The target was N-acetylserotonin O-methyltransferase-like protein isoform X2 from Apocrita, or possibly one domain of it. Its site combined a helix bearing several charged side chains with a largely hydrophobic surface built from strands, loops and other helices. The binder was a 117-residue nanobody. All structures and binding effects described here were computed predictions, not laboratory measurements.

Target sequence: MLESTVQVLASGRTILASGSPRRQDIMRHLRINAEVVPSLYDEKLDRSKYKGHGEYVQDIAKYKVHEVYERLKGDLVPPSLIIGGDTMVTMGDVIYGKPRSEVEAFQMLSSLANKQHIVYTGVCLKTPKSELQFYEAAKVKFGDISEKQIREYIKTGIKQEATVFRV

Starting nanobody: EVQLVESGGGLVQPGGSLRLSCAASGGTSSLYAAGWFRQAPGKEREFVAAIDPEIPSLAYADSVKGRFTISADNSKNTAYLQMNSLKPEDTAVYYCAKKLLNLFVDWGQGTLVTVSS

This is the structural model for those sequences.
């Protein structure tokens, strides 16, 4: 239902306010022809002002979209739709940000092993006249895995970590 | 248009090792998350392993746990399946796919692995 609505809205100039390859592939599989304009929003939104992770991450997505909208609204052909998102990896009240070292990555992933964690994805859809935001929460299990497997995973993940964990 | 190409299959004796590769090219050539599946003759395609650094998640089928290791090298846009202690039951065509949310998409054509004396 929502995907069909987005496809109808995306008939004009459509912007994806994200450089994420995953989000670009989502657009491709939904058959949405979106121009990629990564947001410049500095994510300094105070988490303590929010009752939950979902509400927090959907506002991050909103502000990313607003930043791109403000830059593009004066174009010769302004955007008819801007799509943005943000993703957070959580366990309870803990938000898993980007590890700063292999040691920190190992500690973070070891704490997730054999446990379910929750990934929140915030979404914002903006047209010149209206705006919709929402979030989804998904339970994910990192895996029942050995120390050796975690170290191999770290070799894979460290090169991508610029976009994986948020604080 | 995304293209996934598997390689590294072949004939190996029981107890041996092989390393499969899955390279992404074309379109947005990013392989941010991947899965391996296999299909033995006369059987349904079955899950082998998956890796997703962003979620994060790492999963193995029980039949390969401890023997197989999935990994990736983002600088080469390539995922790997290291297969050790191979058994005749591991004989199959091995397929790579990109993991998109809860789906597997952009499937490769497969590479044959035969484990036989």
């Amino acid at each position: 239902m929502l995907e069909s609505t987005v496809q109808v809205l995306a008939s004009g100039r459509t912007i994806l306010a994200s450089g994420s390859p995953r989000r670009q592939d989502i657009m491709r599989h939904l058959r949405i022809n979106a121009e990629v304009v990564p947001s410049l929003y500095d994510e300094k939104l105070d988490r303590s002002k929010y009752k939950g992770h979902g509400e927090y991450v959907q506002d991050i997505a909103k502000y990313k979209v607003h930043e791109v909208y403000e830059r593009l609204k004066g174009d010769l052909v302004p955007p008819s739709l801007i799509i943005g998102g943000d993703t957070m990896v959580t366990m309870g009240d803990v938000i898993y940000g980007k590890p700063r070292s292999e040691v920190e990555a190992f500690q973070m992933l070891s704490s997730l092993a054999n446990k379910q964690h929750i990934v929140y994805t915030g979404v914002c859809l903006k047209t010149p006249k209206s705006e919709l935001q929402f979030y989804e929460a998904a339970k994910v299990k990192f895996g029942d895995i050995s120390e050796k497997q975690i170290r191999e995973y770290i070799k894979t993940g460290i090169k991508q970590e610029a976009t994986v964990f948020r604080v | 248009e995304v293209q996934l190409v598997e390689s590294g299959g072949g004939l190996v004796q029981p107890g041996g090792s092989l390393r499969l590769s899955c390279a992404a090219s074309g379109g947005t050539s990013s392989l941010y998350a991947a899965g391996w599946f296999r299909q033995a003759p006369g059987k349904e395609r079955e899950f082998v392993a998956a890796i997703d650094p962003e979620i994060p998640s790492l999963a193995y089928a029980d039949s390969v746990k401890g023997r197989f290791t999935i990994s990736a090298d983002n600088s080469k846009n390539t995922a790997y399946l290291q297969m050790n202690s191979l058994k005749p039951e591991d004989t199959a065509v091995y397929y790579c796919a990109k993991k998109l949310l809860n789906l597997f998409v952009d499937w490769g054509q497969g590479t044959l692995v035969t484990v036989s004396s």

Residues are numbered sequentially along each chain, not by an antibody scheme. At the start, the binder's CDR1 and CDR3 loops met the charged helix, from target Pro21 to His29. CDR2 formed salt bridges with target Arg22 and extended over the hydrophobic surface.

The first design changed binder tyrosine 32 to proline, leucine 58 to isoleucine and leucine 100 to phenylalanine, and the model suggested that this left affinity far lower than before. The binder could not be placed reliably. Its Tyr32 had rested against target Pro21 and Arg22 and hydrogen-bonded to Asp25. Proline lacks both the aromatic ring and the hydroxyl, a plausible cost, though no swap was isolated.

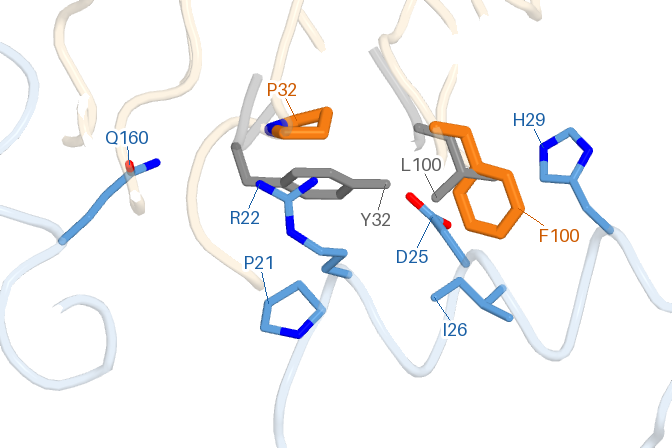
Leucine 100 to phenylalanine and tyrosine 32 to proline, overlaid on the earlier pose near target Pro21, Asp25 and His29, with old side chains gray, new ones orange and target residues blue. Dashes in these pictures mark polar contacts in a single prediction; the discussion ignores those that don't recur across predictions.

Tyrosine 32 to lysine, leucine 58 to arginine and leucine 100 to alanine on the binder sent predicted binding far down against the running best, still the starting nanobody. Again no trustworthy pose emerged. Binder Leu58 had lain against target Phe142 and Ile145, so a charge there may have been unwelcome, but the other swaps also removed packing surface.

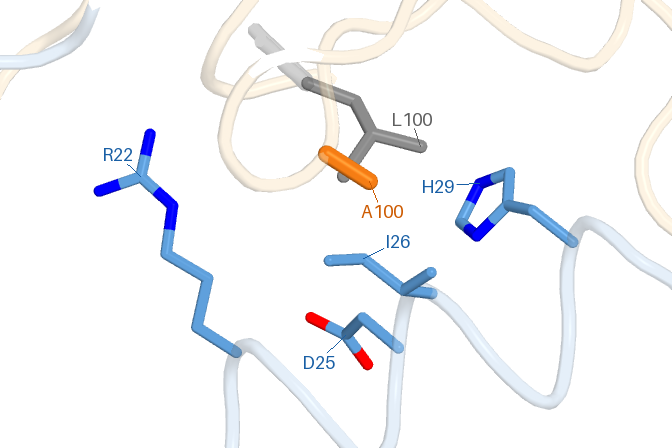
Leucine 100 to alanine, beside target Asp25, Ile26 and His29.

The computed effect of changing binder leucine 100 to valine alone was reduced target engagement. Valine still touched target Asp25 and Ile26 but no longer met His29. Being a carbon shorter, it probably could not span this face of the helix.

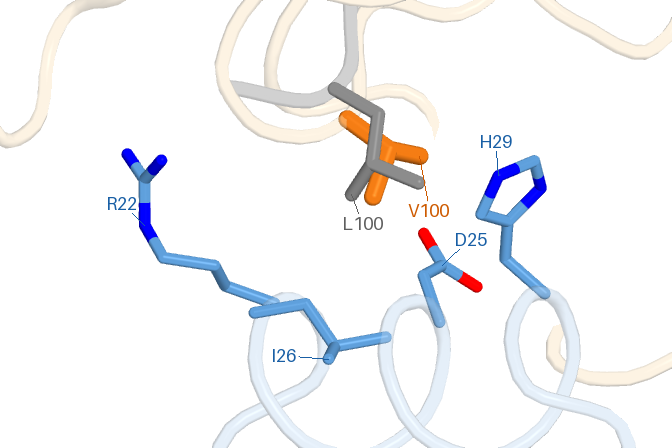
Leucine 100 to valine, beside target Asp25, Ile26 and His29.

The model suggested that swapping binder threonine 28 to lysine and aspartate 106 to glutamate left affinity much lower. Binder Thr28 had hydrogen-bonded to target Asp25, and binder Asp106 had paired with target Arg28. The new lysine might have been repelled by that arginine, but the pose was too uncertain to tell.

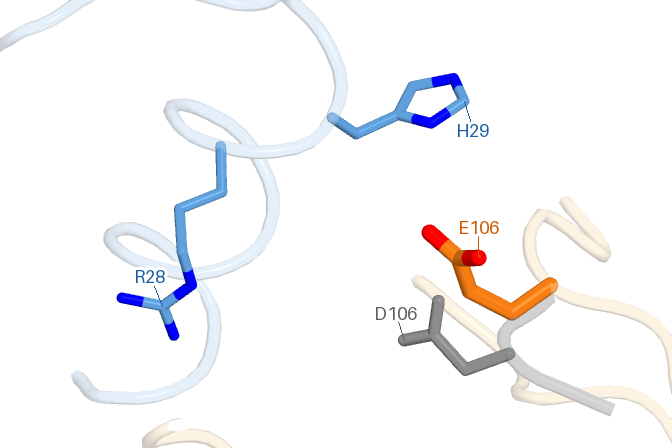
Aspartate 106 to glutamate, with target Arg28 and His29.

With proline 53 to leucine and proline 56 to phenylalanine on the binder, predicted binding went up. Leu53 traded a backbone hydrogen bond to target Tyr153 for packing against Tyr153 and Val164. Phe56 kept the proline's contacts with target Val89, Leu109, Leu112 and Phe165, gave up His117 and Phe142, and reached Met108. Nearby, binder Leu58 gained a backbone bond to target Lys141, and binder Lys65 met target Asp144. Larger nonpolar side chains likely suited this greasy surface, although the credit could not be divided. This design became the running best.

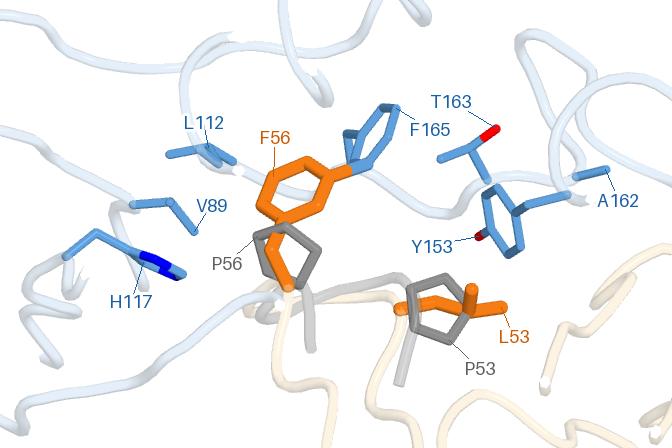
Proline 56 to phenylalanine and proline 53 to leucine, among target Val89, Leu112, Tyr153 and Phe165.

The modelled effect of binder leucine 100 to isoleucine, asparagine 102 to arginine and leucine 103 to valine was improved engagement. Ile100 touched target Asp25, Ile26 and His29, whereas leucine in the running best had missed Ile26. Position 102 had no lasting partner before or after, and position 103 only grazed target His29. Leucine reached Ile26 in other designs, so these contacts did not fully explain the gain. All three swaps were carried forward.

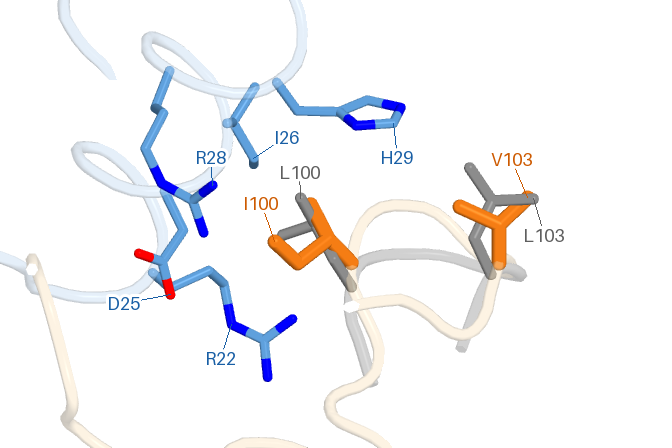
Leucine 100 to isoleucine and leucine 103 to valine, near target Asp25, Ile26 and His29.

Changing binder tyrosine 32 to aspartate, leucine 58 to isoleucine and isoleucine 100 back to leucine left affinity far lower, according to the model. Asp32 formed a salt bridge with target Arg22 but lost the tyrosine's packing and its hydrogen bond to Asp25. Ile58 lost a backbone bond to target Gly143 and shifted from Ile145 to Tyr153, while Leu100 kept the same partners. The new charge pair apparently could not repay the losses.

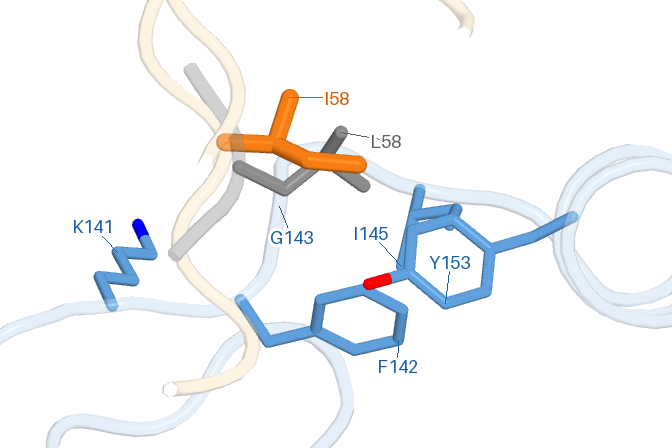
Leucine 58 to isoleucine, with target Lys141, Phe142, Gly143, Ile145 and Tyr153.

Glutamate 54 to tyrosine, isoleucine 55 to glutamate and leucine 58 to phenylalanine on the binder took predicted binding sharply down. With no dependable pose, only the old contacts offered clues. The design removed the acid that had paired with target Arg22 and put a charge where isoleucine had touched target Val119, and either could have hurt.

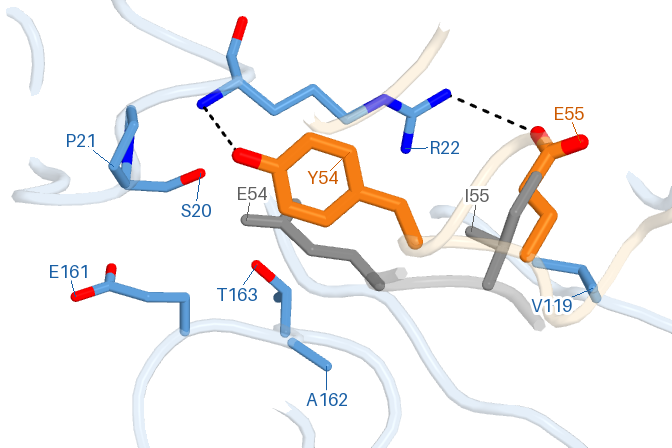
Glutamate 54 to tyrosine and isoleucine 55 to glutamate, near target Arg22 and Val119.

For binder serine 29 to valine, leucine 53 to glutamine and isoleucine 100 to leucine, computed engagement was reduced relative to the running best. Position 29 still had no stable contact, and position 100 retained its neighbours. Polar Gln53 only brushed target Tyr153, where leucine had packed, and binder Glu54 lost its packing against target Arg22. A looser CDR2 was therefore a plausible cause.

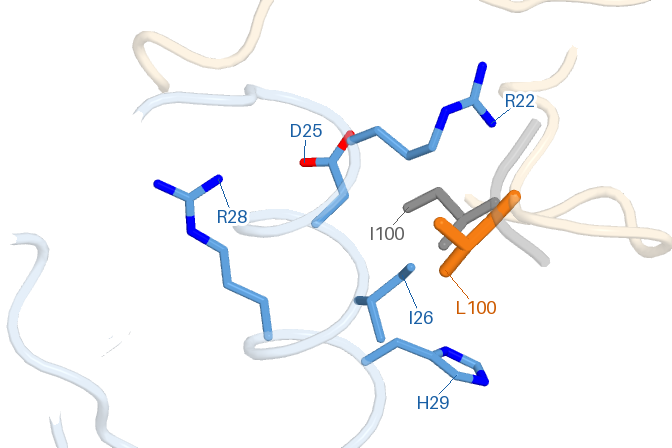
Isoleucine 100 to leucine, beside target Asp25, Ile26 and His29.

The model suggested that swapping binder aspartate 106 to tyrosine left affinity higher than before. The salt bridge to target Arg28 disappeared, and the tyrosine made only glancing contact there. However, binder Lys98 no longer sat close to that arginine, so relief of repulsion between positive charges may have outweighed the loss. Tyr106 joined the running best.

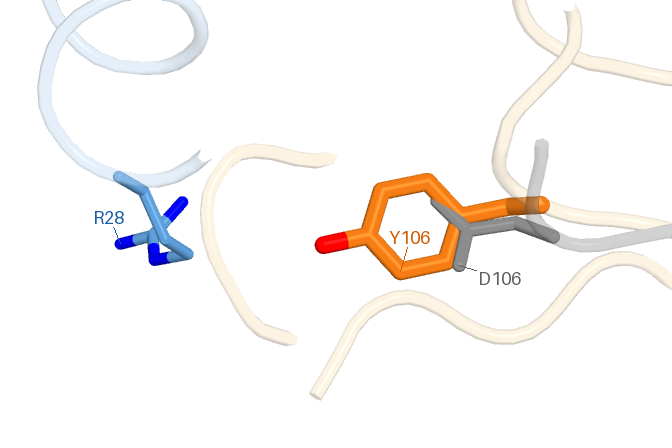
Aspartate 106 to tyrosine, with target Arg28.

With threonine 28 to glutamine and isoleucine 55 to arginine on the binder, predicted binding was roughly flat. Gln28 hydrogen-bonded to target Gln24 instead of Asp25 and Arg28. Arg55 lost target Val140 but kept Val119 and the backbone bond to His117, perhaps because its long aliphatic stem could stand in for isoleucine. Neither swap was kept.

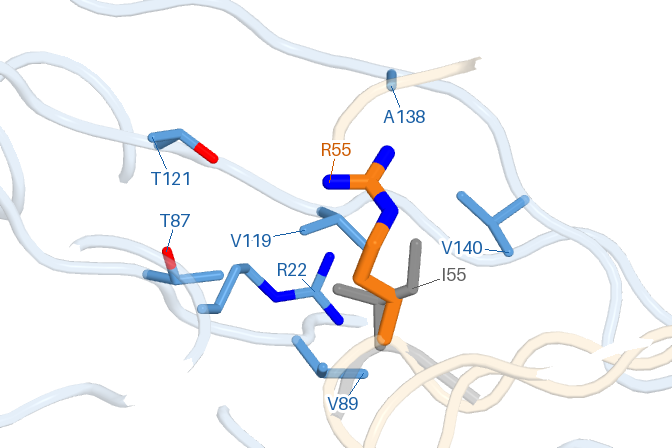
Isoleucine 55 to arginine, among target Thr87, Val89, Val119 and Val140.

The expected effect of binder serine 57 to isoleucine was weaker engagement. Serine had skimmed target Val140 and Lys141. Isoleucine settled against Val140, but binder Ile55 lost that same contact, and binder Thr69 lost its hydrogen bond to target Gln149. The added bulk seemed to compete with its own neighbour.

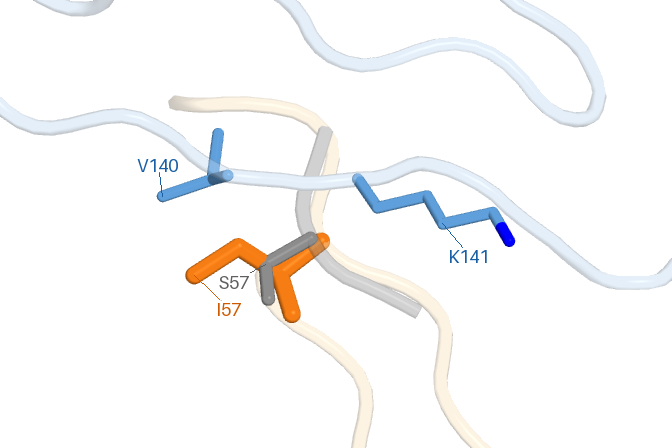
Serine 57 to isoleucine, beside target Val140 and Lys141.

Swapping binder arginine 102 to lysine left modelled affinity about where it was. In the running best, Arg102 had come to form a salt bridge with target Glu136, whereas lysine found no consistent partner. Either that bridge was worth little, or a new backbone bond from binder Ala72 to target Gln160 compensated. Arginine stayed.

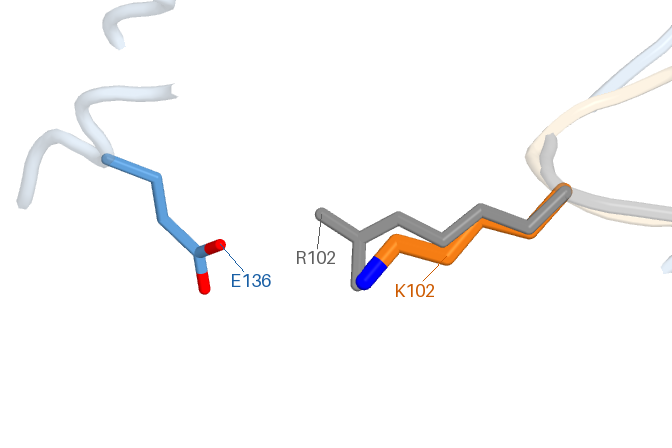
Arginine 102 to lysine, with target Glu136.

Isoleucine 51 to phenylalanine on the binder drove predicted binding far below the running best. The ring kept contact with target Tyr153 and added Thr156, and neighbouring binder residues gained contacts there too. But binder Leu58 lost its backbone bond to target Lys141, and binder Lys65 lost its packing and salt bridge with target Asp144. The larger side chain probably shifted the binder away from that stretch.

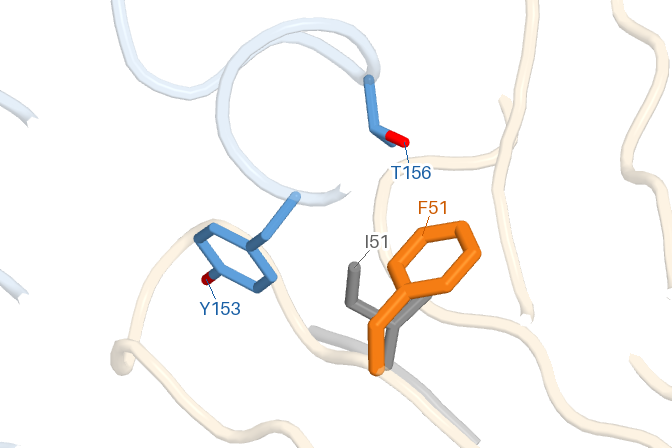
Isoleucine 51 to phenylalanine, beside target Tyr153 and Thr156.

The computed effect of binder isoleucine 55 to methionine and isoleucine 100 to tyrosine was greatly reduced engagement. Met55 lost target Val140, while Tyr100 kept the same helix partners. As in the previous design, CDR2 gained contacts around target Tyr153 and Thr156 while the links to target Lys141 and Asp144 broke. This suggested a similar displacement, attributable to either swap or both.

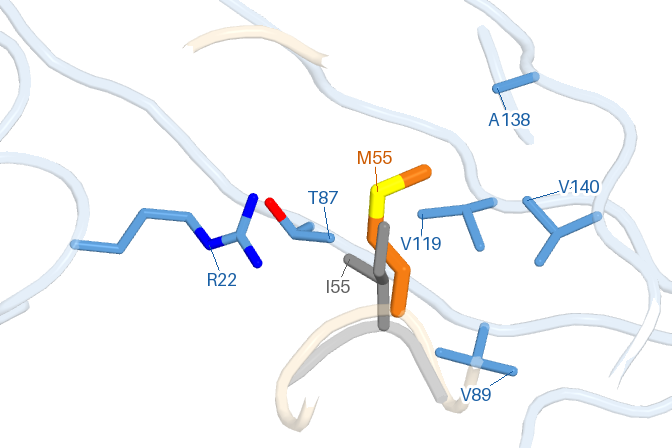
Isoleucine 55 to methionine, among target Val89, Val119 and Val140.

The best design overall carried Leu53, Phe56, Ile100, Arg102, Val103 and Tyr106. It was predicted to bind far better than the starting nanobody, with a confidently modelled interface.

Final nanobody: EVQLVESGGGLVQPGGSLRLSCAASGGTSSLYAAGWFRQAPGKEREFVAAIDLEIFSLAYADSVKGRFTISADNSKNTAYLQMNSLKPEDTAVYYCAKKILRVFVYWGQGTLVTVSS

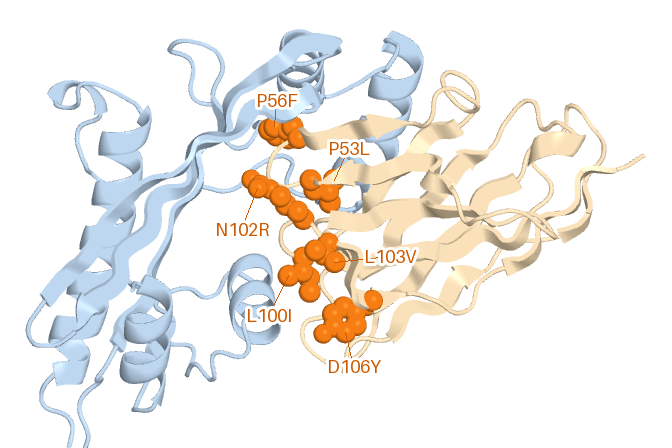
The whole final complex, with the target pale blue, the binder pale orange and side chains that differ from the start as orange spheres.

On the hydrophobic surface, the predictions favored a CDR2 with well-fitted nonpolar side chains: Ile51 and Leu53 against target Tyr153, an aromatic Phe56 among target Val89, Met108, Leu109, Leu112 and Phe165, and Leu58 against target Phe142 and Ile145. Leu58's backbone bonds to target Lys141 and Gly143, and the salt bridge from binder Lys65 to target Asp144, appeared worth preserving. On the charged helix, they favored keeping binder Tyr32, acids at 52 and 54 facing target Arg22, Lys98 facing target Asp25, and an aliphatic residue at 100 long enough to reach target His29. Tyrosine was preferred to aspartate at binder position 106, and the salt bridge from 102 seemed dispensable. The predictions argued against extra bulk at 51 or 57, shortening at 100 and, on the evidence of combined swaps only, replacing Tyr32 or Leu58.